# Editing a nanobody against a Magnetovibrio UPF0033 protein

The target was a UPF0033 domain-containing protein from Magnetovibrio sp.: MEKRLDLRGLSCPIPVLKANKAIRQMSAGDVLVCEVTDPASPGDFQNFCSSTGHQLISCETHDASWVLIIKLSA

The starting binder was a 124-residue nanobody (VHH): EVQLVESGGGLVQPGGSLRLSCAASGRTSSVSIMGWYRQAPGKGRELVAGINVKTGSAGYADSVKGRFTISRDNAKNTLYLQMNSLRPEDTAVYYCAFIDLSRAAGYRLNNEYWGQGTLVTVSS

In silico complex, binder last:
């Protein structure tokens, strides 16, 4: 299952808080895709994934945004 | 365990200011993010502002950006919300939350600690 979140315009740590809430409705192996614009968000999501055990699959740069792809772990 | 107590709510006229406080007791060493949420009558609880404990970065909901400021006092283990230019639509019960995002807190368990709330009423 894949879920997408539009988190553009939000400042850290708001994007991580919204991602964490969305994950509660998801299962291990599911994919969360987050689009963000705060330049601190990629680092914040790296820390989030390290702390929770979720896998940060990729961080793609698009103009003035980043697309973060996260695979949920058990 | 963490216990949270909000204070500073009250009645204020439009355009006025209030400062909310959230005093924490217990061990907060695993807390990753601290935040303020609010719930207006008949509505769901919404995120107002958050602050990252390690970096100090603060973010806000669009509805309060430029008017509210989240901050914390590490020495007092206290979270604050300064609310300026208050509007009637800011009327709500305000809750502070301390959030543990670590793997030790459980991968899908609700490891959020909540206060009992403090009422803010904005009316003339």
């Amino acid at each position: 299952m894949e879920k997408r979140l539009d988190l553009r315009g939000l400042s850290c740590p708001i994007p991580v808080l919204k991602a964490n809430k969305a994950i509660r409705q998801m299962s291990a192996g599911d994919v969360l895709v987050c689009e963000v614009t705060d330049p601190a968000s990629p680092g914040d999501f790296q820390n989030f994934c390290s702390s929770t055990g979720h896998q940060l699959i990729s961080c793609e740069t698009h103009d003035a945004s980043w697309v973060l792809i996260i695979k949920l772990s058990a | 365990e963490v216990q949270l107590v909000e204070s500073g709510g009250g009645l204020v006229q439009p355009g006025g200011s209030l400062r909310l406080s959230c005093a924490a007791s217990g061990r907060t060493s695993s807390v990753s993010i601290m935040g303020w949420y609010r719930q207006a009558p008949g509505k769901g609880r919404e995120l107002v502002a958050g602050i990252n404990v390690k970096t100090g970065s603060a973010g806000y909901a669009d509805s309060v950006k430029g008017r509210f400021t989240i901050s914390r006092d590490n020495a007092k283990n206290t979270l604050y919300l300064q609310m300026n230019s208050l509007r009637p639509e800011d009327t709500a019960v305000y809750y502070c939350a301390f959030i543990d995002l670590s793997r030790a807190a459980g991968y899908r368990l609700n490891n959020e600690y909540w206060g009992q709330g403090t009422l803010v009423t904005v009316s003339s």

Numbering runs sequentially along each chain, without an antibody scheme. All the structures and binding outcomes here came from computation, not measurement.

The site ran from a target loop holding Cys12 and Pro13, along a helix bearing Ile14, Leu17 and Arg24, to Phe48 on another helix. The binder's Ile33, Leu47, Asn52 and Ile99 shared the patch formed by Pro13, Ile14 and Leu17, while its Leu101 rested on target Phe48. Binder Gly59 hydrogen-bonded to target Cys12, and binder Asn110 and Glu112 held target Arg24.

Edits always refer to the binder. Each variant was built on and compared with the parent sequence, the best design so far, and its edits were kept only if it beat that parent.

## G50D, I51F, R108K and E112M

With G50D, I51F, R108K and E112M, predicted association was strongly disfavored relative to the parent sequence. No reliable pose emerged. In CDR2, Gly50 had sat just against target Pro13, Ile14 and Leu17, an awkward place for a charge. In CDR3, methionine could not reproduce Glu112's salt bridge to target Arg24. Either change could have hurt.

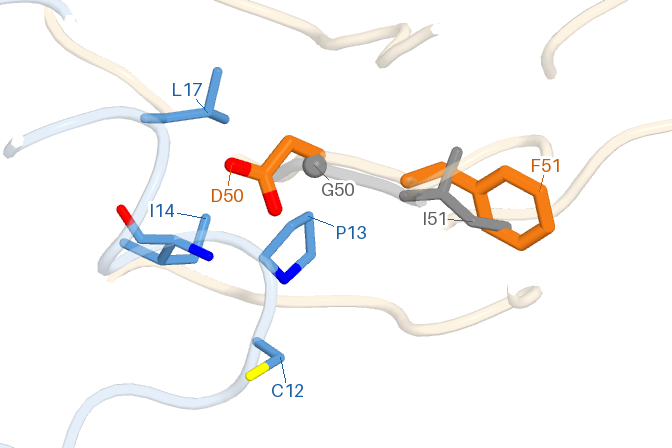
G50D and I51F overlaid on the parent's pose near target Pro13, Ile14 and Leu17, with old side chains gray, new ones orange and target residues blue. Here and below, any dashes link polar atoms that lie close in one sampled model; the text goes by what most predictions agree on, which may be fewer bonds.

## G59V, I99V and Y107F

In the G59V, I99V and Y107F variant, the modelled bond with the target was much weaker, and the binder's position was uncertain. Gly59 in CDR2 had paired backbone to backbone with target Cys12, a close approach that a branched side chain might obstruct. I99V also shortened a CDR3 side chain resting on target Leu17.

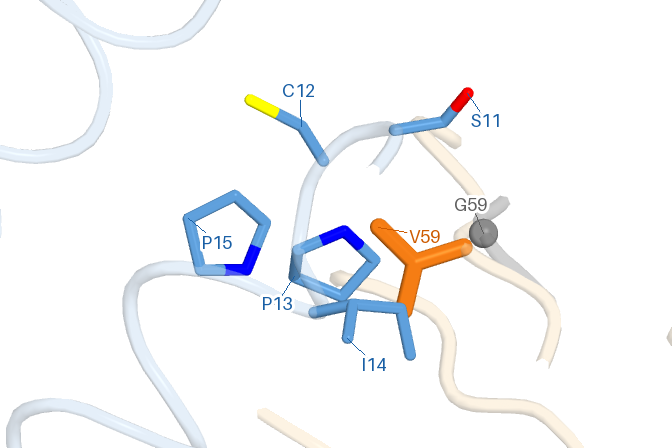
G59V overlaid on the parent's pose beside target residues Ser11 to Pro15.

## A58F, S102D, R103K and R108D

Carrying A58F, S102D, R103K and R108D, the binder was predicted to bind worse than the parent sequence. Ala58 had only grazed target Ser11, Cys12 and Pro13, and Ser102 and Arg103 had grazed target Ser51 and Thr52. With such light contacts and no trustworthy new pose, the loss had no clear explanation.

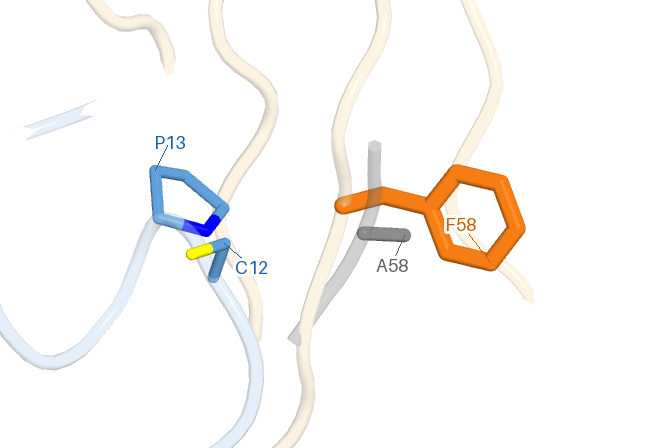
A58F beside target Cys12 and Pro13.

## I33A, N52R and T55S

The I33A, N52R and T55S variant's predicted affinity decreased, and its placement was unresolved. Ile33 in CDR1 had covered target Pro13 and Leu17, with Asn52 in CDR2 also against Pro13. Alanine offers less nonpolar surface and arginine is long and charged, so both may have loosened the fit around that proline.

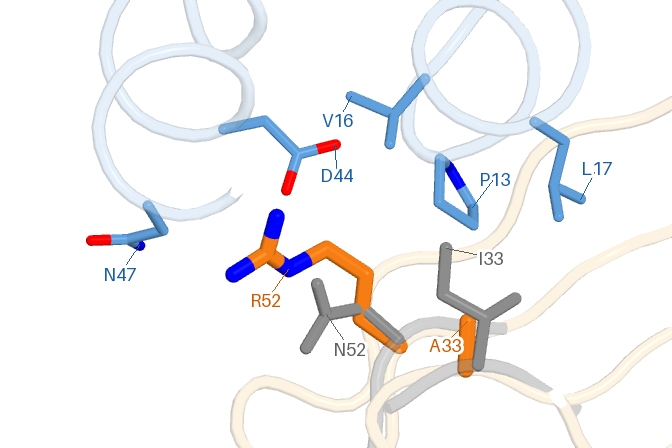
N52R and I33A overlaid on the parent's pose near target Pro13, Leu17 and Asp44.

## G59K, L101P, S102T and R108P

Next came G59K, L101P, S102T and R108P, which together sharply diminished predicted binding. The model offered no dependable pose. Lysine added bulk where Gly59 had met the backbone of target Cys12. Two prolines could also have reshaped CDR3, and one replaced the leucine that lay on target Phe48.

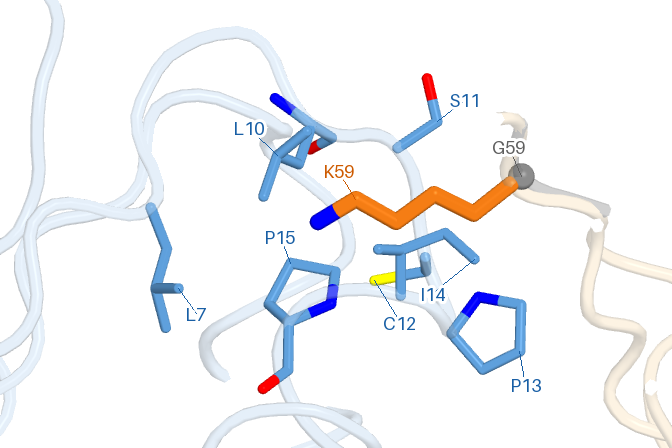
G59K overlaid on the parent's pose near target Leu10, Cys12 and Ile14.

## G59V, L101Q and R108I

For the binder carrying G59V, L101Q and R108I, computed association was less favorable than the parent's. Its orientation was unclear. Besides revisiting Gly59, it swapped Leu101 for a polar amide, probably a poorer partner for the ring of target Phe48. Arg108 had no stable contact to lose.

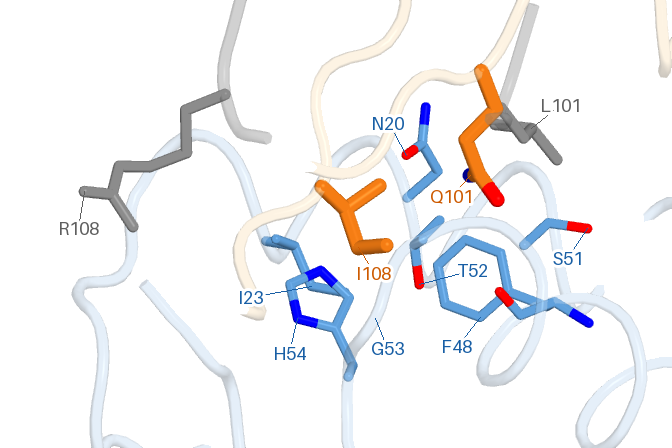
L101Q and R108I overlaid on the parent's pose near target Asn20, Ile23, Phe48 and Thr52.

## I33F, G50I and L101I

With I33F, G50I and L101I, the predicted bond was far weaker, and no convincing complex formed. All three new residues were hydrophobic, which suggested that shape mattered too. Positions 33 and 50 both faced target Pro13 and Leu17, so enlarging them together may have overfilled that space.

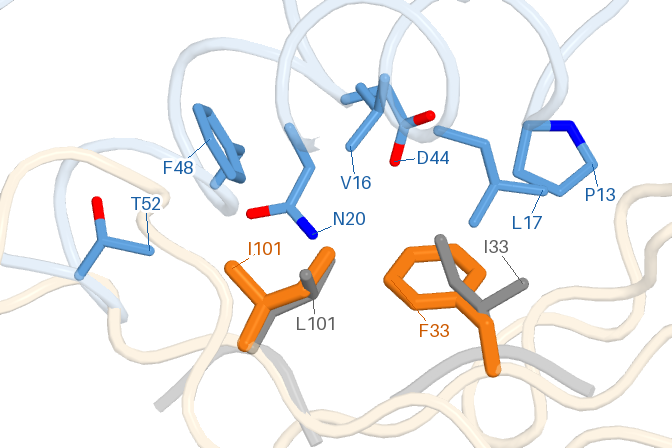
I33F and L101I overlaid on the parent's pose near target Pro13, Leu17 and Phe48.

## G59N, R108Y and L109M

Carrying G59N, R108Y and L109M, the binder was expected to bind much worse, and it could not be placed reliably. Arg108 had made no lasting contact, and Leu109 had only brushed target Arg24. That left Gly59, with its hydrogen bond to target Cys12, as the likeliest source of trouble.

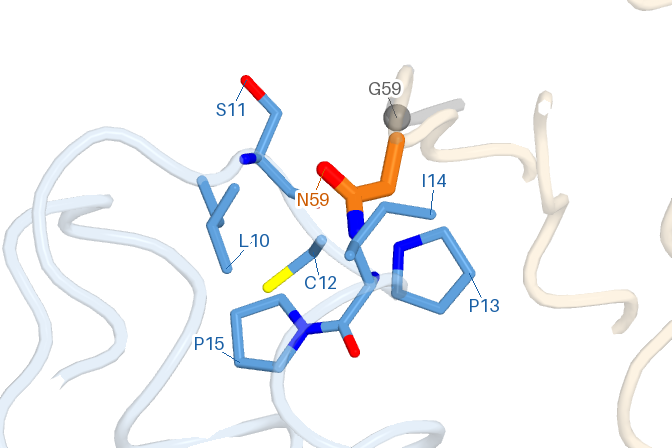
G59N overlaid on the parent's pose beside target residues Leu10 to Pro15.

## I51F, S57P and A58E

The I51F, S57P and A58E variant's computed affinity fell steeply, with no settled pose. All three CDR2 positions had lightly touched target Pro13, and the latter two also Cys12. Proline's rigidity or glutamate's charge might have disturbed the segment leading into Gly59, though the contacts alone did not explain the drop.

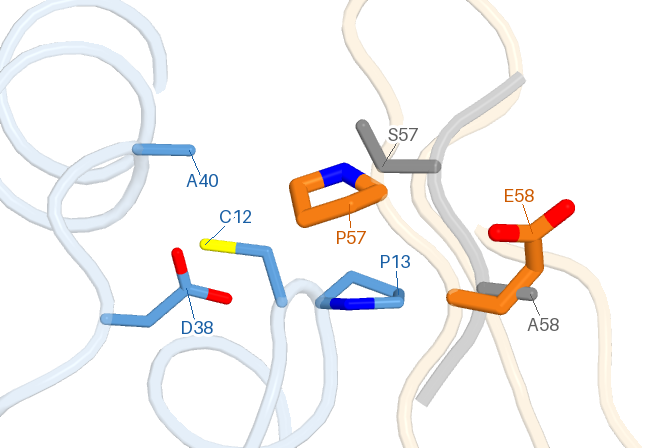
S57P and A58E overlaid on the parent's pose near target Cys12, Pro13, Asp38 and Ala40.

## I33L, A58T, L101F and R108G

The combination of I33L, A58T, L101F and R108G left predicted binding about unchanged. Leu33 kept target Pro13 and Leu17 and added Val16. Where Leu101 had packed only against target Phe48, Phe101 also reached Val16, Asn20, Ser51 and Thr52. Thr58 stayed peripheral, and Gly108 made no stable contact.

The pocket evidently had room for a ring, but the wider contacts brought no net gain, so the parent sequence stayed.

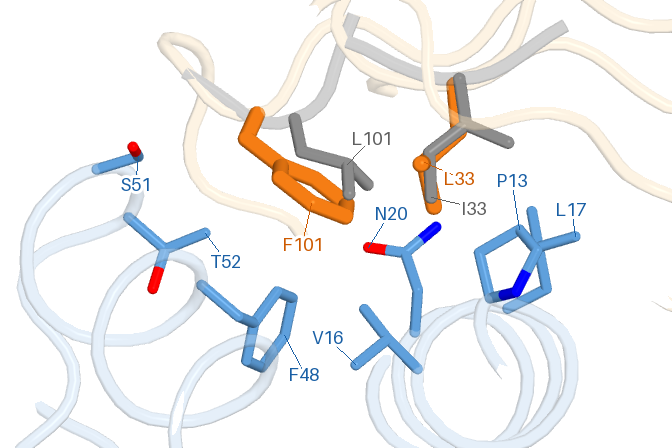
L101F and I33L among target Pro13, Val16, Leu17, Asn20 and Phe48.

## N52I, S57Y, R108W and L109E

With N52I, S57Y, R108W and L109E, modelled association was disfavored, and the binding mode was uncertain. Asn52 had rested on target Pro13, with Ser57 at the edge of Cys12 and Pro13. A branched side chain and a large ring may have fitted that loop poorly. Glu109 could in principle have paired with target Arg24, but there was no pose to support that.

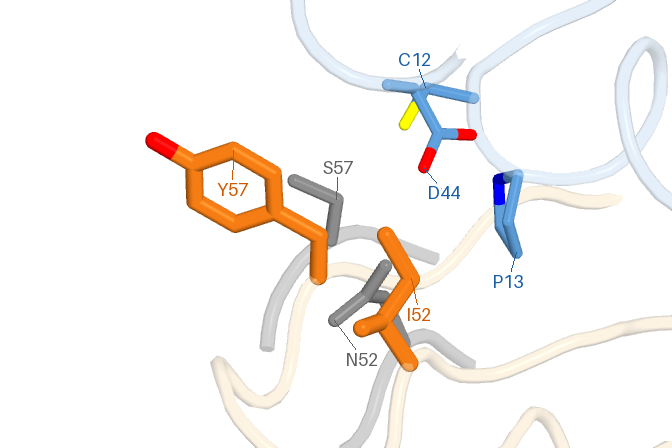
S57Y and N52I near target Cys12, Pro13 and Asp44.

## S57L, A58M, G59N and E112Y

In the S57L, A58M, G59N and E112Y variant, the computed bond was much weaker, with no credible pose. Three consecutive small residues beside target Cys12 had grown, and tyrosine removed the charge that Glu112 had presented to target Arg24. Both ends of the interface were probably affected.

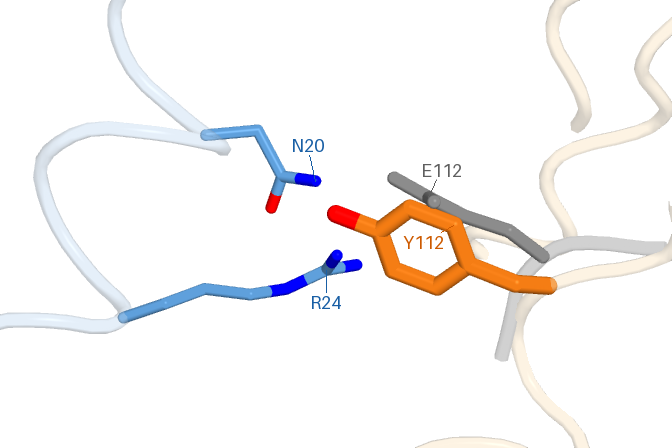
E112Y overlaid on the parent's pose near target Asn20 and Arg24.

## S57I, L101I, R103S and L109Y

Carrying S57I, L101I, R103S and L109Y, the binder was predicted to bind far worse, and its position was poorly defined. Only Leu101 had made a substantial contact, with target Phe48. Isoleucine branches nearer the backbone and may have reached that ring less well, but the other edits could equally have contributed.

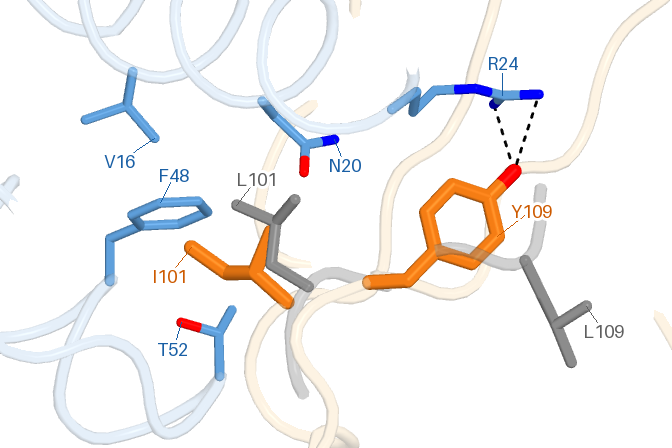
L101I and L109Y near target Val16, Asn20, Arg24 and Phe48.

## S32D, L101W and L109D

The S32D, L101W and L109D variant's predicted affinity increased greatly. Trp101 kept target Phe48 and spread across Val16, Leu17, Asn20, Ser51 and Thr52, bridging the helices. Asp32 in CDR1 newly brushed target Asn47. Asp109 gave up leucine's light touch on target Arg24, and binder Asn110 lost its hydrogen bond to that arginine.

The broad indole was the most plausible contributor, reaching target Leu17 where Phe101 had not, although it was never tested alone. All three edits entered the parent sequence.

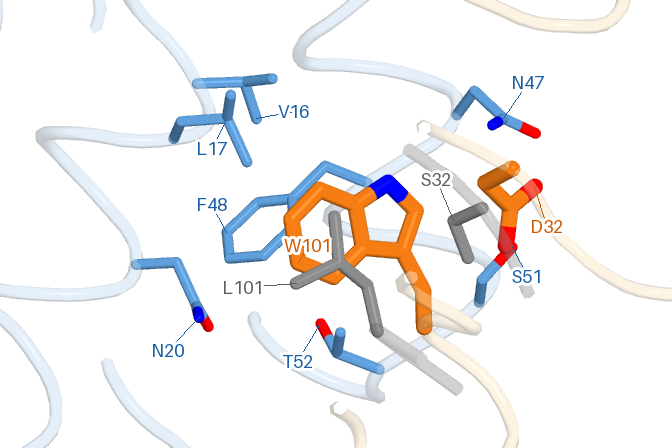
L101W and S32D among target Val16, Leu17, Asn20, Asn47 and Phe48.

## D32N, G50N and S102G

Applied to this new parent, D32N, G50N and S102G greatly diminished predicted binding and left no reliable pose. Asp32 and Ser102 had only skimmed target Asn47 and Ser51. Gly50 had lain next to target Pro13 and Ile14, and a further loss with a side chain there suggested that space was tight.

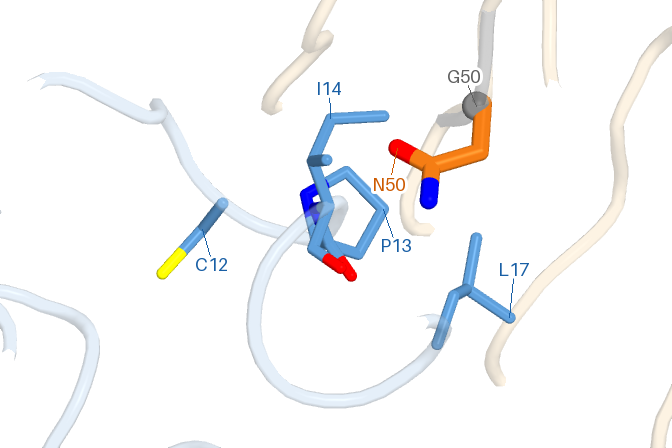
G50N overlaid on the parent's pose near target Pro13, Ile14 and Leu17.

## I33M, A58Q, W101N and E112Q

For the binder carrying I33M, A58Q, W101N and E112Q, predicted association was heavily disfavored. No firm placement was found. Asparagine is too small and polar to cover the surface Trp101 had occupied around target Leu17 and Phe48, and neutral Gln112 could not form a salt bridge with target Arg24. Either loss might have been enough.

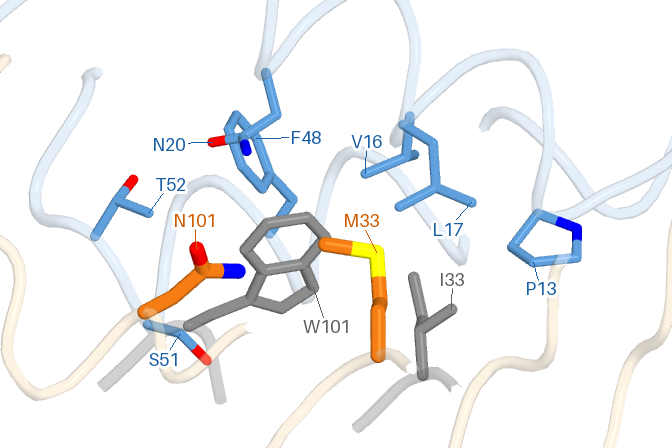
W101N and I33M near target Pro13, Val16, Leu17 and Phe48.

## S29G, I33V, A58T and N110P

In the S29G, I33V, A58T and N110P variant, the predicted bond was stronger than in the parent sequence. Val33 kept isoleucine's contacts with target Pro13 and Leu17, Thr58 still grazed the Cys12 loop, and Gly29 made no steady contact. Pro110 lightly met target Asn20, Arg24 and Thr52, whereas Asn110 had by then lacked a stable partner.

Elsewhere, binder Arg103 gained a hydrogen bond to the backbone of target Ala74 and binder Asp109 settled against target Arg24, while Trp101 stopped packing against target Thr52. Proline may have steadied a useful CDR3 shape, but no edit was isolated. All four were carried forward.

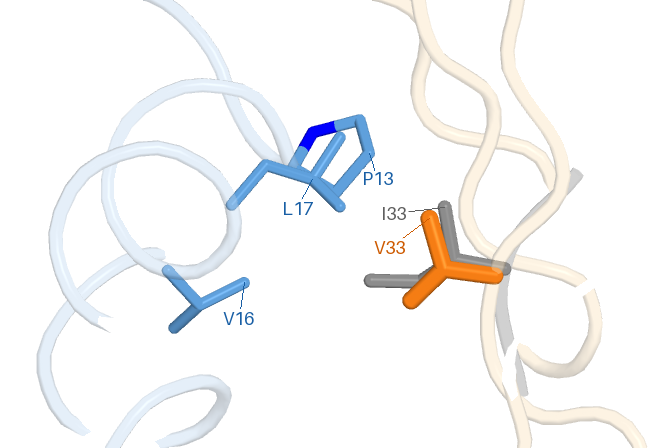
I33V beside target Pro13, Val16 and Leu17.

## G50Q, R103W, R108S and P110L

Carrying G50Q, R103W, R108S and P110L, the binder was expected to bind far worse, and its pose was doubtful. In this parent, Arg103 had hydrogen-bonded to the backbone of target Thr52 and Ala74, and Arg108 to that of Ile23 and Met26. Neither replacement has arginine's long, flexible reach. The variant also filled position 50 and removed the proline's constraint.

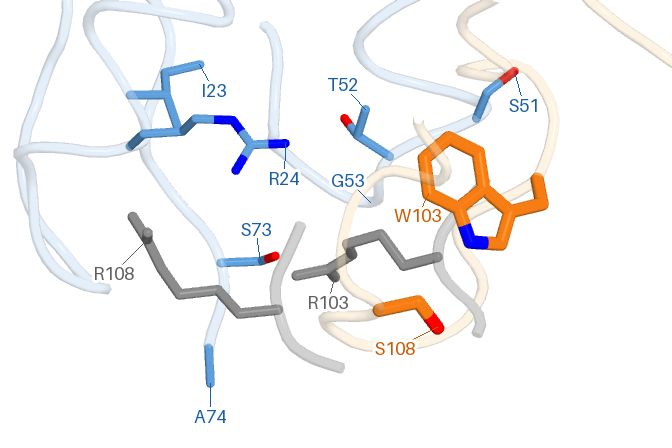
R103W and R108S overlaid on the parent's pose near target Ile23, Thr52 and Ala74.

## N52E, G59A, S102P and R103E

The N52E, G59A, S102P and R103E variant's predicted affinity dropped sharply, with no dependable pose. Asn52 had packed against target Pro13 and hydrogen-bonded to Asp44, which glutamate would tend to repel. Glu103 could not donate arginine's hydrogen bonds to the target backbone, and alanine may have crowded Gly59's pairing with target Cys12.

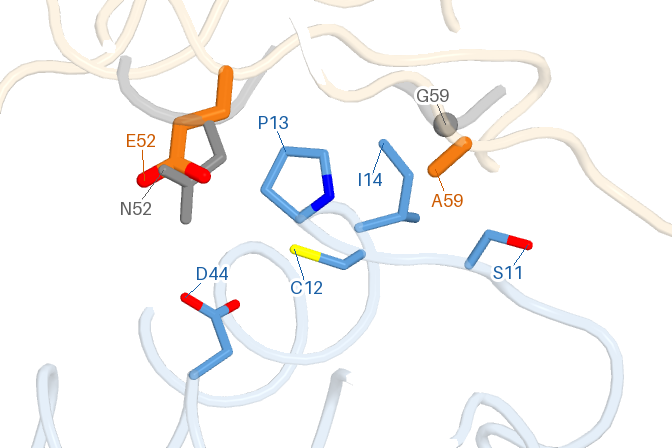
N52E and G59A near target Cys12, Pro13 and Asp44.

## The final design

The best design carried S29G, S32D, I33V, A58T, L101W, L109D and N110P. It was predicted to bind far better than the start, with moderate confidence in the modelled interface.

Its sequence was: EVQLVESGGGLVQPGGSLRLSCAASGRTGSVDVMGWYRQAPGKGRELVAGINVKTGSTGYADSVKGRFTISRDNAKNTLYLQMNSLRPEDTAVYYCAFIDWSRAAGYRDPNEYWGQGTLVTVSS

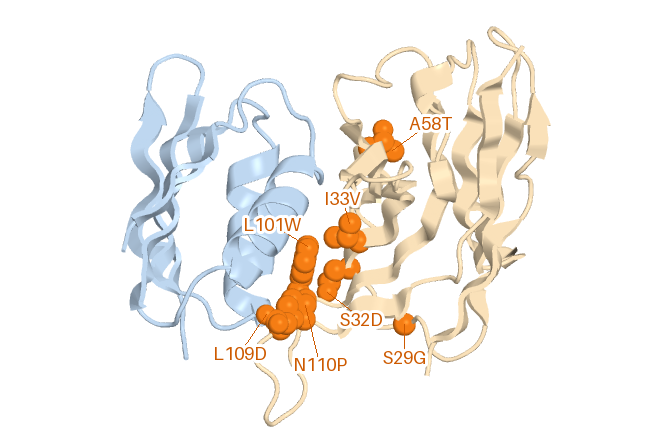
The whole final complex, with the target pale blue, the binder pale orange and side chains that differ from the start as orange spheres.

## What this target wants from a binder

The predictions favored a large aromatic at binder position 101, with tryptophan lying across target Val16, Leu17, Asn20 and Phe48. They also favored modest aliphatic side chains, Val33 and framework Leu47, over the patch of target Pro13, Ile14 and Leu17.

Along the target's Cys12 loop, they favored keeping CDR2 compact: Gly50, Ser57, alanine or threonine at 58, and Gly59 for the backbone hydrogen bond. Binder Asn52 suited its place by both packing against target Pro13 and hydrogen-bonding to Asp44.

At the rim, the favored design paired acidic Asp109 and Glu112 with target Arg24, with Pro110 between them in CDR3. Its Arg103 and Arg108 reached the target backbone, and its framework Arg45 and Lys65 added hydrogen bonds at target Lys21 and Gly9.

The predictions argued against any side chain tried at binder positions 50 and 59, bulk at 57 and 58, small or polar residues at 101, and replacing Asn52, Arg103 or Glu112. Because every variant combined several edits, these preferences remain inferences, best supported where the same position turned up repeatedly.